The target is a DUF6794 domain-containing protein from Desulfobacterales.

Target sequence: MNDISEKLPGNVDQAVDRLISELSLYDKSMIVNMSEEELIDLQFSVGEYIRKEFRLEENHDLMESCRSVSEVDEIHVGHASYTIIMQLWKSLHKVFIFKGV

Starting binder: MDLLRRRPSPADRRVRLAVYLLFRASRRISRALRERRPPDAGDVRTIRREARYLLERSPDGEAREIARFFFDRLRRLA

Computed backbone of the complex, before any changes:
């Protein structure tokens, strides 16, 4: 199912879209109810998954996208996975809060 | 996939705080450099302090990798 021959996301938006497609509604609800300050906890529970499934150490396009989004001049793969988590959280807030008026 | 099946240990809260502070200080330093200002001394101290803590005390391998990365970056900023 998670075959290495499948296309890897090449930017943060694609990585977020991949994660959204894989999350259950329950997981999405739990994430959207987290505060921004709690997102570091997701890095310690989900960050390793992101690092391995998206092959961050080899995926130079995605790493450059993460560096650009985080606005740093150099980025570690752990900071990159945190950046993806932050964007995922923001994207889920946009969908849930907009529809929840 | 079940992203929330694994829950973080409460004993790791200090490690999580240290990594958070490293990420925040790094972003602030990078912004100062883009604006051609010297990095804030407080941000530099934060990186030195938290990276040292992680290298000396953290059982988590990725946190130690992150700490070493930031120590190496501080050397290049001098």
């Amino acid at each position: 199912m998670n075959d290495i021959s499948e296309k890897l996301p090449g930017n943060v938006d694609q990585a977020v879209d991949r994660l959204i497609s894989e999350l259950s509604l329950y997981d999405k609800s739990m994430i959207v109810n987290m505060s921004e300050e709690e997102l570091i906890d997701l890095q310690f529970s989900v960050g390793e998954y992101i690092r391995k499934e998206f092959r961050l150490e080899e995926n130079h396009d995605l790493m450059e996208s993460c560096r650009s989004v985080s606005e740093v001049d150099e980025i570690h793969v752990g900071h990159a996975s945190y950046t993806i988590i932050m964007q995922l959280w923001k994207s889920l807030h946009k969908v849930f809060i907009f529809k929840g008026v | 996939m079940d992203l929330l099946r694994r829950r973080p240990s409460p004993a790791d809260r200090r490690v999580r705080l240290a990594v958070y502070l490293l990420f925040r200080a790094s972003r602030r330093i990078s912004r100062a450099l883009r604006e051609r200002r010297p990095p804030d001394a407080g941000d530099v101290r934060t990186i030195r302090r938290e990276a040292r803590y992680l290298l000396e005390r953290s059982p988590d391998g990725e946190a130690r990798e992150i700490a070493r990365f930031f120590f190496d970056r501080l050397r290049r900023l001098a």

All structures and binding effects here are computed, not measured, and may be mistaken.

## Mutant 1: p.Arg5Pro

Arg5, in the binder's N-terminal loop, had no consistent contact with the target. With p.Arg5Pro, the design ranked about level with the starting binder, which remained the running best. Proline rested against target Leu42, but this nonpolar contact apparently added little.

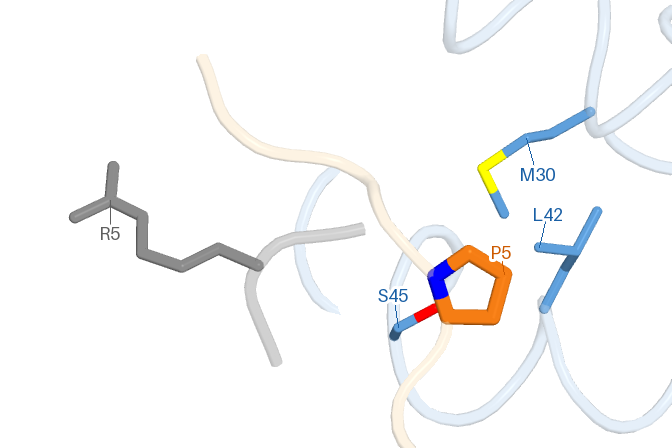
p.Arg5Pro near target Met30, Leu42 and Ser45, with the old binder overlaid on the new pose (old side chain gray, new one orange, target residues blue). Each close-up shows one of several predicted models, with close polar atoms joined by dashes; the discussion ignores those that don't recur across predictions.

## Mutant 2: p.Leu3His

The edit p.Leu3His replaced a leucine in the same loop that lay against target Leu23, Val46 and Tyr49. The predicted effect was neutral, and the edit was dropped. Histidine instead met target Ser45 and hydrogen-bonded to its backbone, suggesting that the loop had several comparable ways to sit.

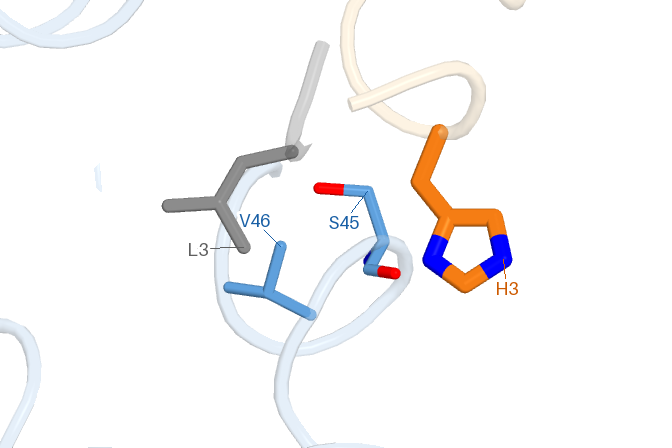
p.Leu3His with target Ser45 and Val46, the old binder overlaid on the new pose.

## Mutant 3: p.Ser30Asn

Ser30, on the binder's first helix, touched Val72 and hydrogen-bonded to the Asp73 backbone, both in a target loop. The p.Ser30Asn mutant was inferior by the score and was discarded. Asparagine kept both interactions, so the contacts did not explain the loss. Perhaps a larger side chain fitted less comfortably so close to the target backbone.

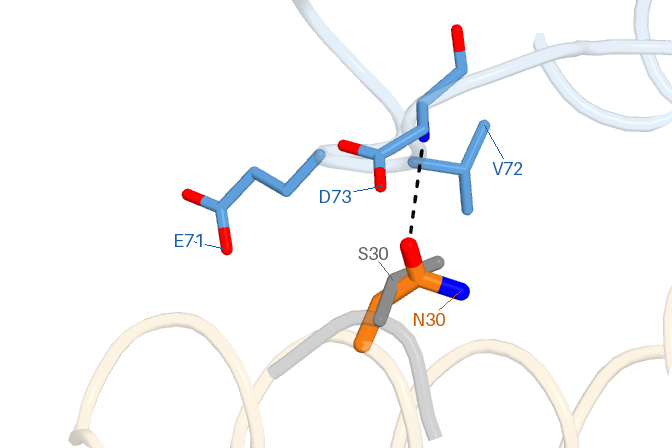
p.Ser30Asn beside target Glu71, Val72 and Asp73.

## Mutant 4: p.Leu33Arg

One helical turn along, p.Leu33Arg changed a binder leucine that only grazed target Asp73. This mutant was more likely to bind, by the model, and became the running best. Arg33 formed a salt bridge with Asp73, while binder Arg73 lost its own bridge to that residue. A long, positive side chain probably suited this acidic loop better than a hydrocarbon one.

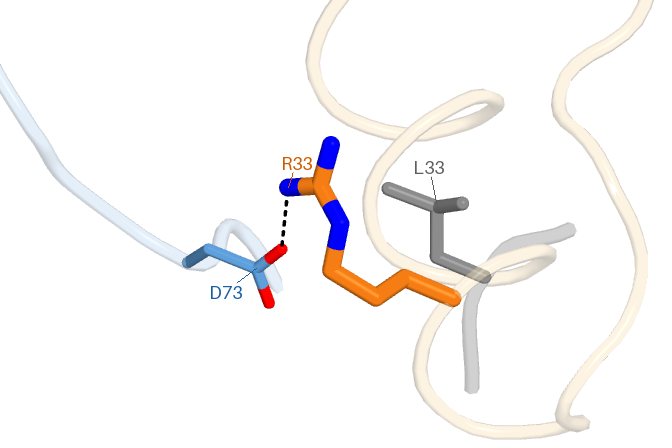
p.Leu33Arg next to target Asp73.

## Mutant 5: p.Asp60His

Binder Asp60, in the loop before the third helix, leaned on target Phe44. After p.Asp60His the ranking was essentially unchanged, so aspartate stayed. Histidine found no lasting partner, and binder Val15 also lost touch with Phe44. Neither contact seemed decisive.

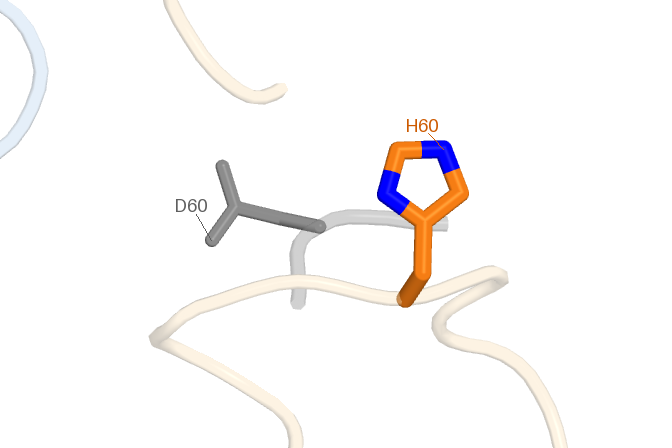
p.Asp60His, the old binder overlaid on the new pose, with no target residue close enough to draw.

## Mutant 6: p.Phe23Trp and p.Arg27Glu

Both edits fell on the binder's first helix: p.Phe23Trp changed a ring seated against target Ile40, His79 and Tyr82, and p.Arg27Glu an arginine that brushed target Ser70, Glu71 and Val72. The pair was neither superior nor inferior by the score and was not kept.

Tryptophan retained His79 and Tyr82, left Ile40, reached target His76 and Gly78, and hydrogen-bonded to target Gln43. Glutamate touched Val72 and hydrogen-bonded to His79. Losses elsewhere, including the hydrogen bond from binder Glu65 to His76, may have offset these gains.

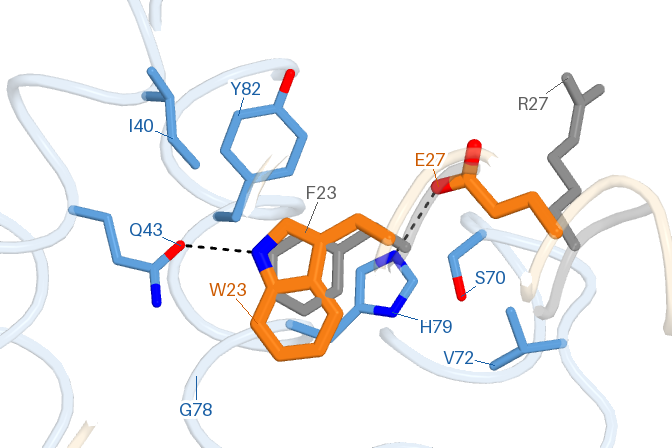
p.Phe23Trp and p.Arg27Glu among target Ile40, Gln43, Ser70, Val72, Gly78, His79 and Tyr82.

## Mutant 7: p.Ser30Asp and p.Glu62Arg

Here p.Ser30Asp replaced the serine that touched target Val72 and hydrogen-bonded to Asp73's backbone and side chain. It came with p.Glu62Arg on the third helix, where glutamate had a hydrogen bond to target Gln43 and a salt bridge to target Arg51. The predicted effect was negative, and both edits were dropped.

Asp30 kept the backbone bond but put negative charge beside Asp73. Arg62 gave up glutamate's partners for target Phe44 and Glu48. Charge repulsion at Asp30 was a plausible cause, as was outgrowing serine, but neither edit was tested alone.

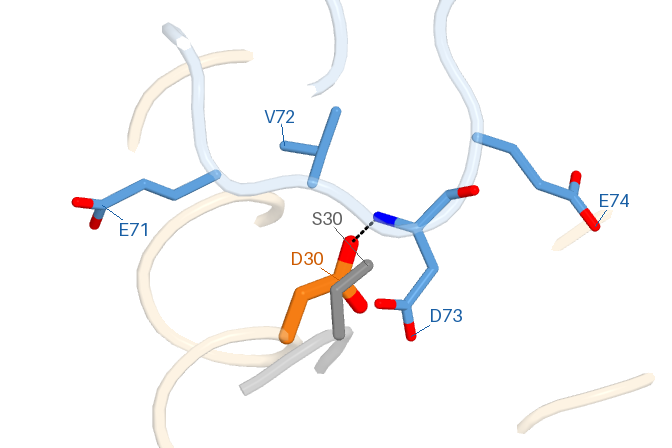
p.Ser30Asp beside target Glu71, Val72, Asp73 and Glu74.

## Mutant 8: p.Tyr20Leu and p.Glu62Asp

The edit p.Tyr20Leu removed a first-helix ring resting on target Ile40, while p.Glu62Asp shortened the glutamate that engaged target Gln43 and Arg51. The mutant ranked better, and both edits entered the running best.

The contacts offered no clear reason. Leu20 only skimmed target Glu37, Ile40 and Tyr82, and Asp62 lost both polar partners and sat near the similarly charged target Glu48. Which edit helped was unknown, though the Arg51 bridge from this position appeared dispensable.

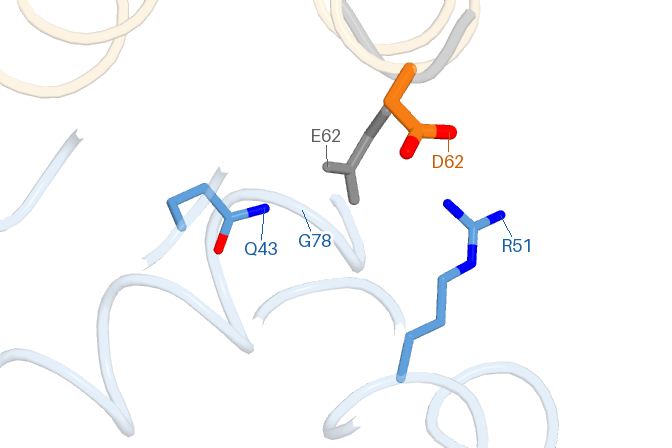
p.Glu62Asp with target Gln43, Arg51 and Gly78.

## Mutant 9: p.Ala32Arg

Ala32, on the binder's first helix, had no regular target partner. By the model, p.Ala32Arg left the design about as likely to bind, and alanine was retained. This arginine found no partner either, suggesting that positive charge near the acidic loop helped only where it could reach a carboxylate.

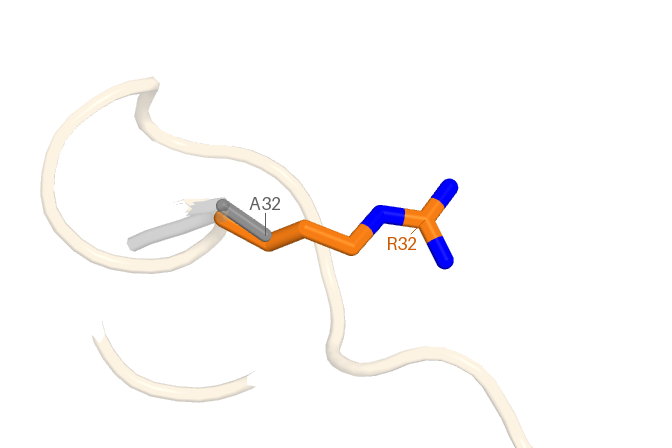
p.Ala32Arg, with no target residue close enough to draw.

## Mutant 10: p.Phe69Lys

Phe69, on the binder's third helix, lay across Glu74, Ile75 and His76 of the target loop. The p.Phe69Lys mutant ranked far worse and was discarded.

Lysine held on to His76 alone. Nearby, binder Glu65 lost its salt bridge to target Arg51 and its hydrogen bond to His76, and binder Ile66 also left His76. Binder Arg73 regained target Asp73, which did not compensate. The broad aromatic ring probably seated this stretch of helix in a way that a thin, charged chain could not.

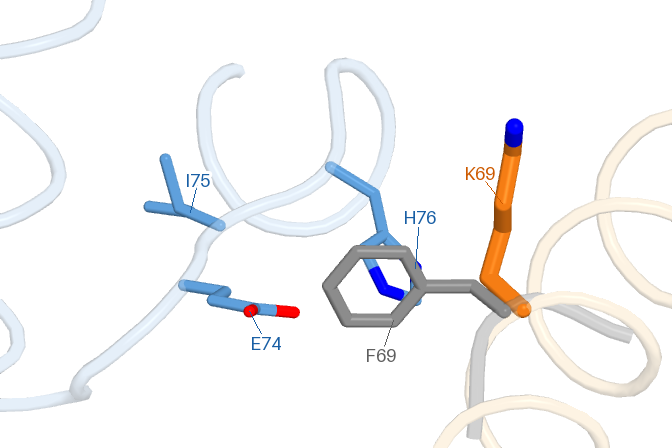
p.Phe69Lys facing target Glu74, Ile75 and His76.

## Mutant 11: p.Arg34Tyr

The edit p.Arg34Tyr replaced a first-helix arginine that ran alongside target Glu71 and hydrogen-bonded to its backbone. By the score it was inferior to the running best, so arginine stayed. Tyrosine made no stable contact. It likely lacked the flexible reach and positive charge that suited this end of the acidic loop.

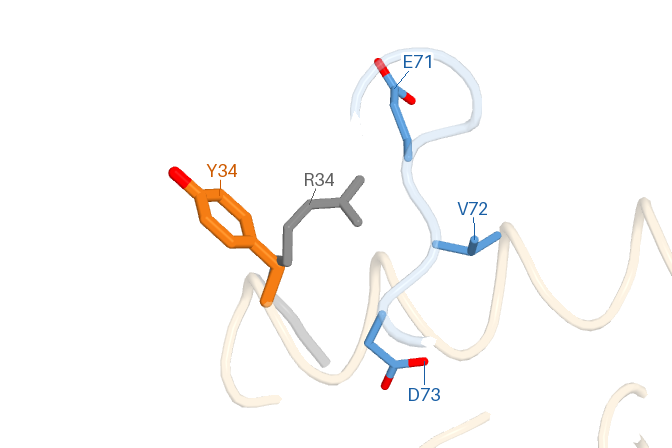
p.Arg34Tyr near target Glu71, Val72 and Asp73.

## Mutant 12: p.Arg16Leu and p.Ile66Val

Arg16, on the binder's first helix, lay along Ile40, Asp41 and Phe44 of a target helix and formed a salt bridge with Asp41. Ile66, on the third helix, touched target His76. Together, p.Arg16Leu and p.Ile66Val had a negative predicted effect and were not kept.

Valine still reached His76 and leucine still reached Ile40 and Phe44, but the Asp41 bridge was gone. That loss was the likelier cause, despite a new bridge from binder Arg24 to target Glu37, although this pair could not separate the edits.

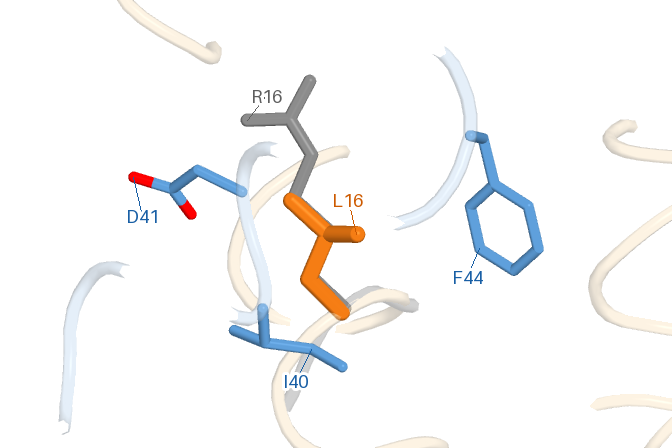
p.Arg16Leu against target Ile40, Asp41 and Phe44.

## Mutant 13: p.Arg16Leu and p.Arg73Lys

This time p.Arg16Leu, at the arginine paired with target Asp41, came with p.Arg73Lys, at a third-helix arginine paired with target Glu74. The design was less likely to bind, by the model, and was set aside. Leu16 kept only the nonpolar contacts, and Lys73 had no persistent partner despite its charge. Either missing salt bridge could have contributed.

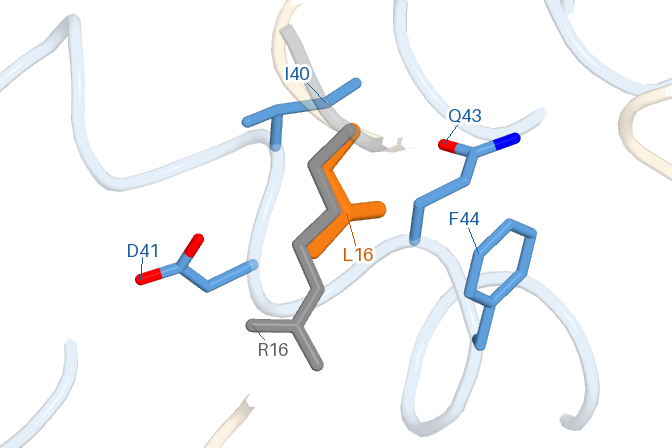
p.Arg16Leu with target Ile40, Asp41, Gln43 and Phe44.

## Mutant 14: p.Asp12Glu

The edit p.Asp12Glu lengthened an acidic side chain early in the binder's first helix that had no sustained target contact. It was superior by the score and joined the running best. Glu12 made no steady contact either, so the interface did not explain the gain. Glutamate generally favors helices more than aspartate does and may have steadied this one.

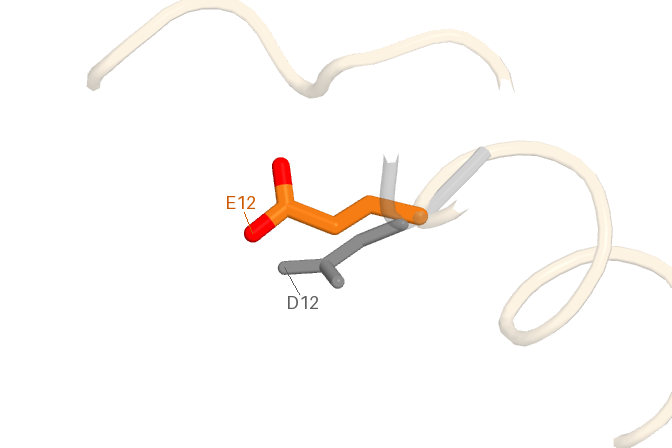
p.Asp12Glu, with no target residue close enough to draw.

## Mutant 15: p.Arg16Leu

On its own, p.Arg16Leu replaced the arginine that touched target Ile40 and Phe44 and bridged to Asp41. The mutant ranked worse, leaving the running best unchanged.

Leucine again kept the hydrophobic contacts without the bridge. Binder Arg13 paired with Asp41 instead, but did not make up the difference. This isolated the edit as unfavorable, probably because arginine did two jobs: its aliphatic stem covered nonpolar surface while its tip met the carboxylate.

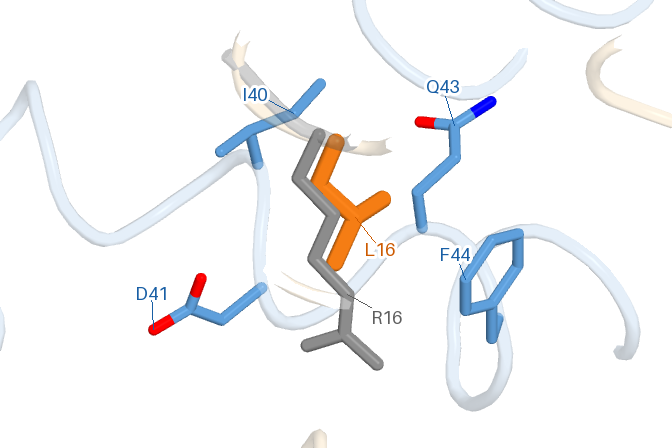
p.Arg16Leu beside target Ile40, Asp41, Gln43 and Phe44.

## Mutant 16: p.Glu65Ser

Glu65, on the binder's third helix, formed a salt bridge with target Arg51 and both touched and hydrogen-bonded to target His76. The predicted effect of p.Glu65Ser was negligible, and it was not carried forward. Serine kept only the His76 hydrogen bond, again suggesting that pairing with Arg51 was optional.

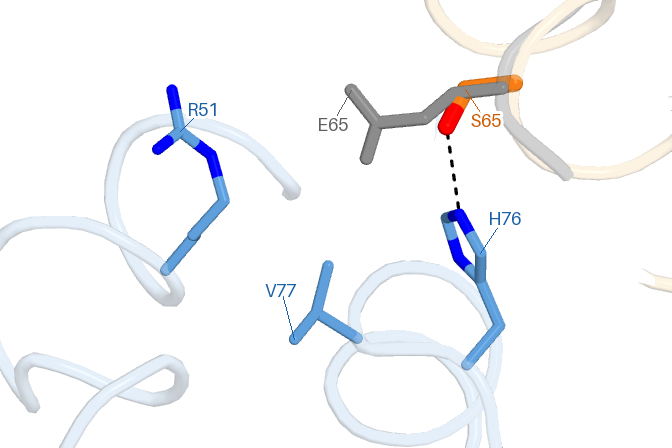
p.Glu65Ser near target Arg51, His76 and Val77.

## Mutant 17: p.Met1Ser

At the binder's N-terminus, p.Met1Ser removed a side chain nestled against target Leu23, Val46 and Tyr49. The mutant ranked much like the running best, which stood. Serine made only glancing contact with target Asp27, so the terminal residue's hold on that hydrophobic patch seemed to matter little.

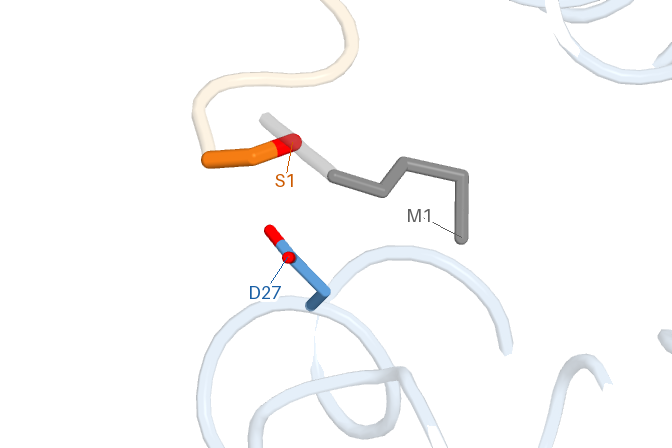
p.Met1Ser near target Asp27, the old binder overlaid on the new pose.

## Mutant 18: p.Arg16Leu and p.Arg73Tyr

The edits p.Arg16Leu and p.Arg73Tyr replaced the binder arginines bridging to target Asp41 and Glu74, respectively. The combination was inferior by the score and was dropped. Leu16 stayed against target Ile40 and Phe44, while Tyr73 touched Glu74 and hydrogen-bonded to target Asp73. Both original bridges were lost, but since p.Arg16Leu was unfavorable alone, tyrosine's own effect remained unclear.

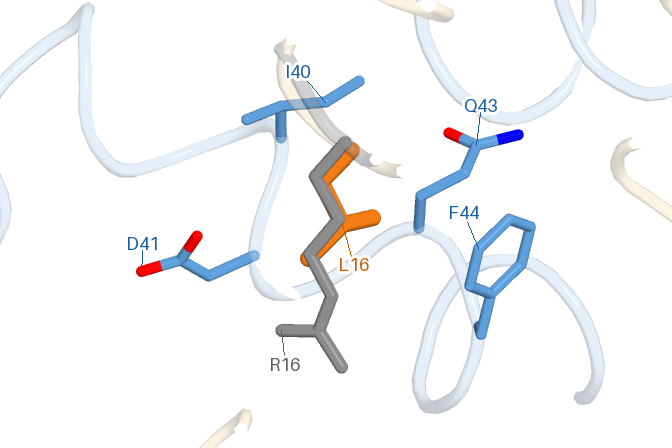
p.Arg16Leu alongside target Ile40, Asp41, Gln43 and Phe44.

## Mutant 19: p.Arg5Pro

In the running best, Arg5 of the binder's N-terminal loop now touched target Met30. Retesting p.Arg5Pro left the design no more or less likely to bind, by the model, and arginine stayed. Proline contacted target Met30 and Leu42, while binder Met1, Leu3 and Val15 each gave up some contact, possibly an even trade.

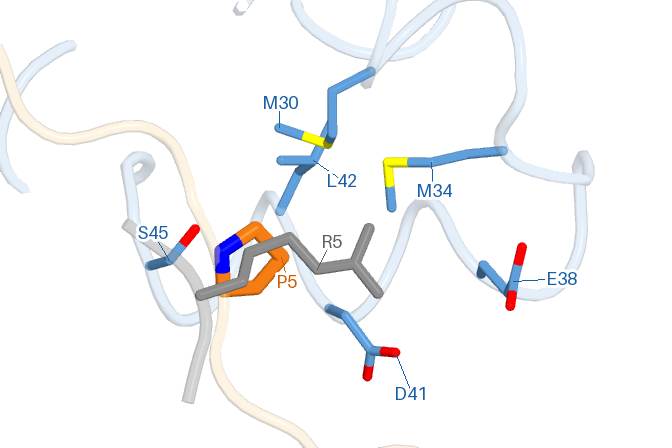
p.Arg5Pro with target Met30, Met34, Glu38, Asp41, Leu42 and Ser45.

## The overall best and what the target favors

Mutant 14 was the overall best, carrying p.Asp12Glu, p.Tyr20Leu, p.Leu33Arg and p.Glu62Asp. It ranked far better than the starting binder, and its interface was predicted with confidence.

Final binder: MDLLRRRPSPAERRVRLAVLLLFRASRRISRARRERRPPDAGDVRTIRREARYLLERSPDGDAREIARFFFDRLRRLA

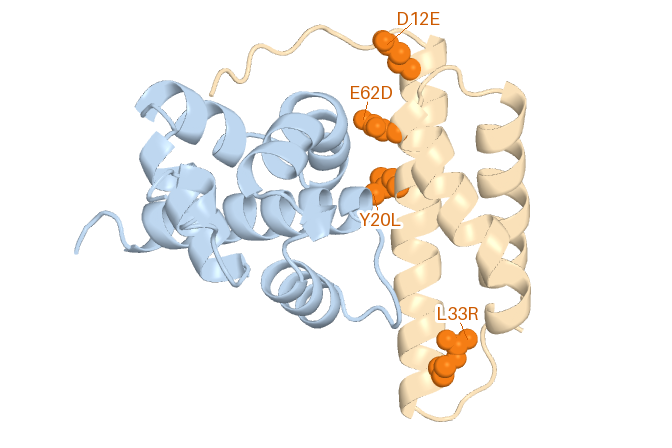
The whole final complex, with the target pale blue, the binder pale orange and the side chains that differ from the start as orange spheres.

The predictions favored a firm hold on the target loop from Glu71 to His76. That meant an aromatic ring at binder position 69 over Glu74, Ile75 and His76, a small serine at 30 against the Asp73 backbone, and arginines at 33 and 34 for Asp73 and Glu71. Binder Arg27, Arg73 and Arg76 also paired with this loop's acids, though their individual worth was not established.

On the helical surface, the predictions favored binder Arg16, which combined a salt bridge to target Asp41 with nonpolar contact at Ile40 and Phe44. Binder Val15, Val19, Leu20 and Phe23 supplied the surrounding hydrophobic contact, with Phe23 extending to target His79 and Tyr82. Glutamate was preferred to aspartate at binder position 12, despite having no steady target partner.

The binder's N-terminal loop and its bridges to target Arg51 tolerated change. The choices to avoid, by these predictions, were lysine at binder position 69 above all, then leucine at 16, tyrosine at 34, and asparagine or probably aspartate at 30.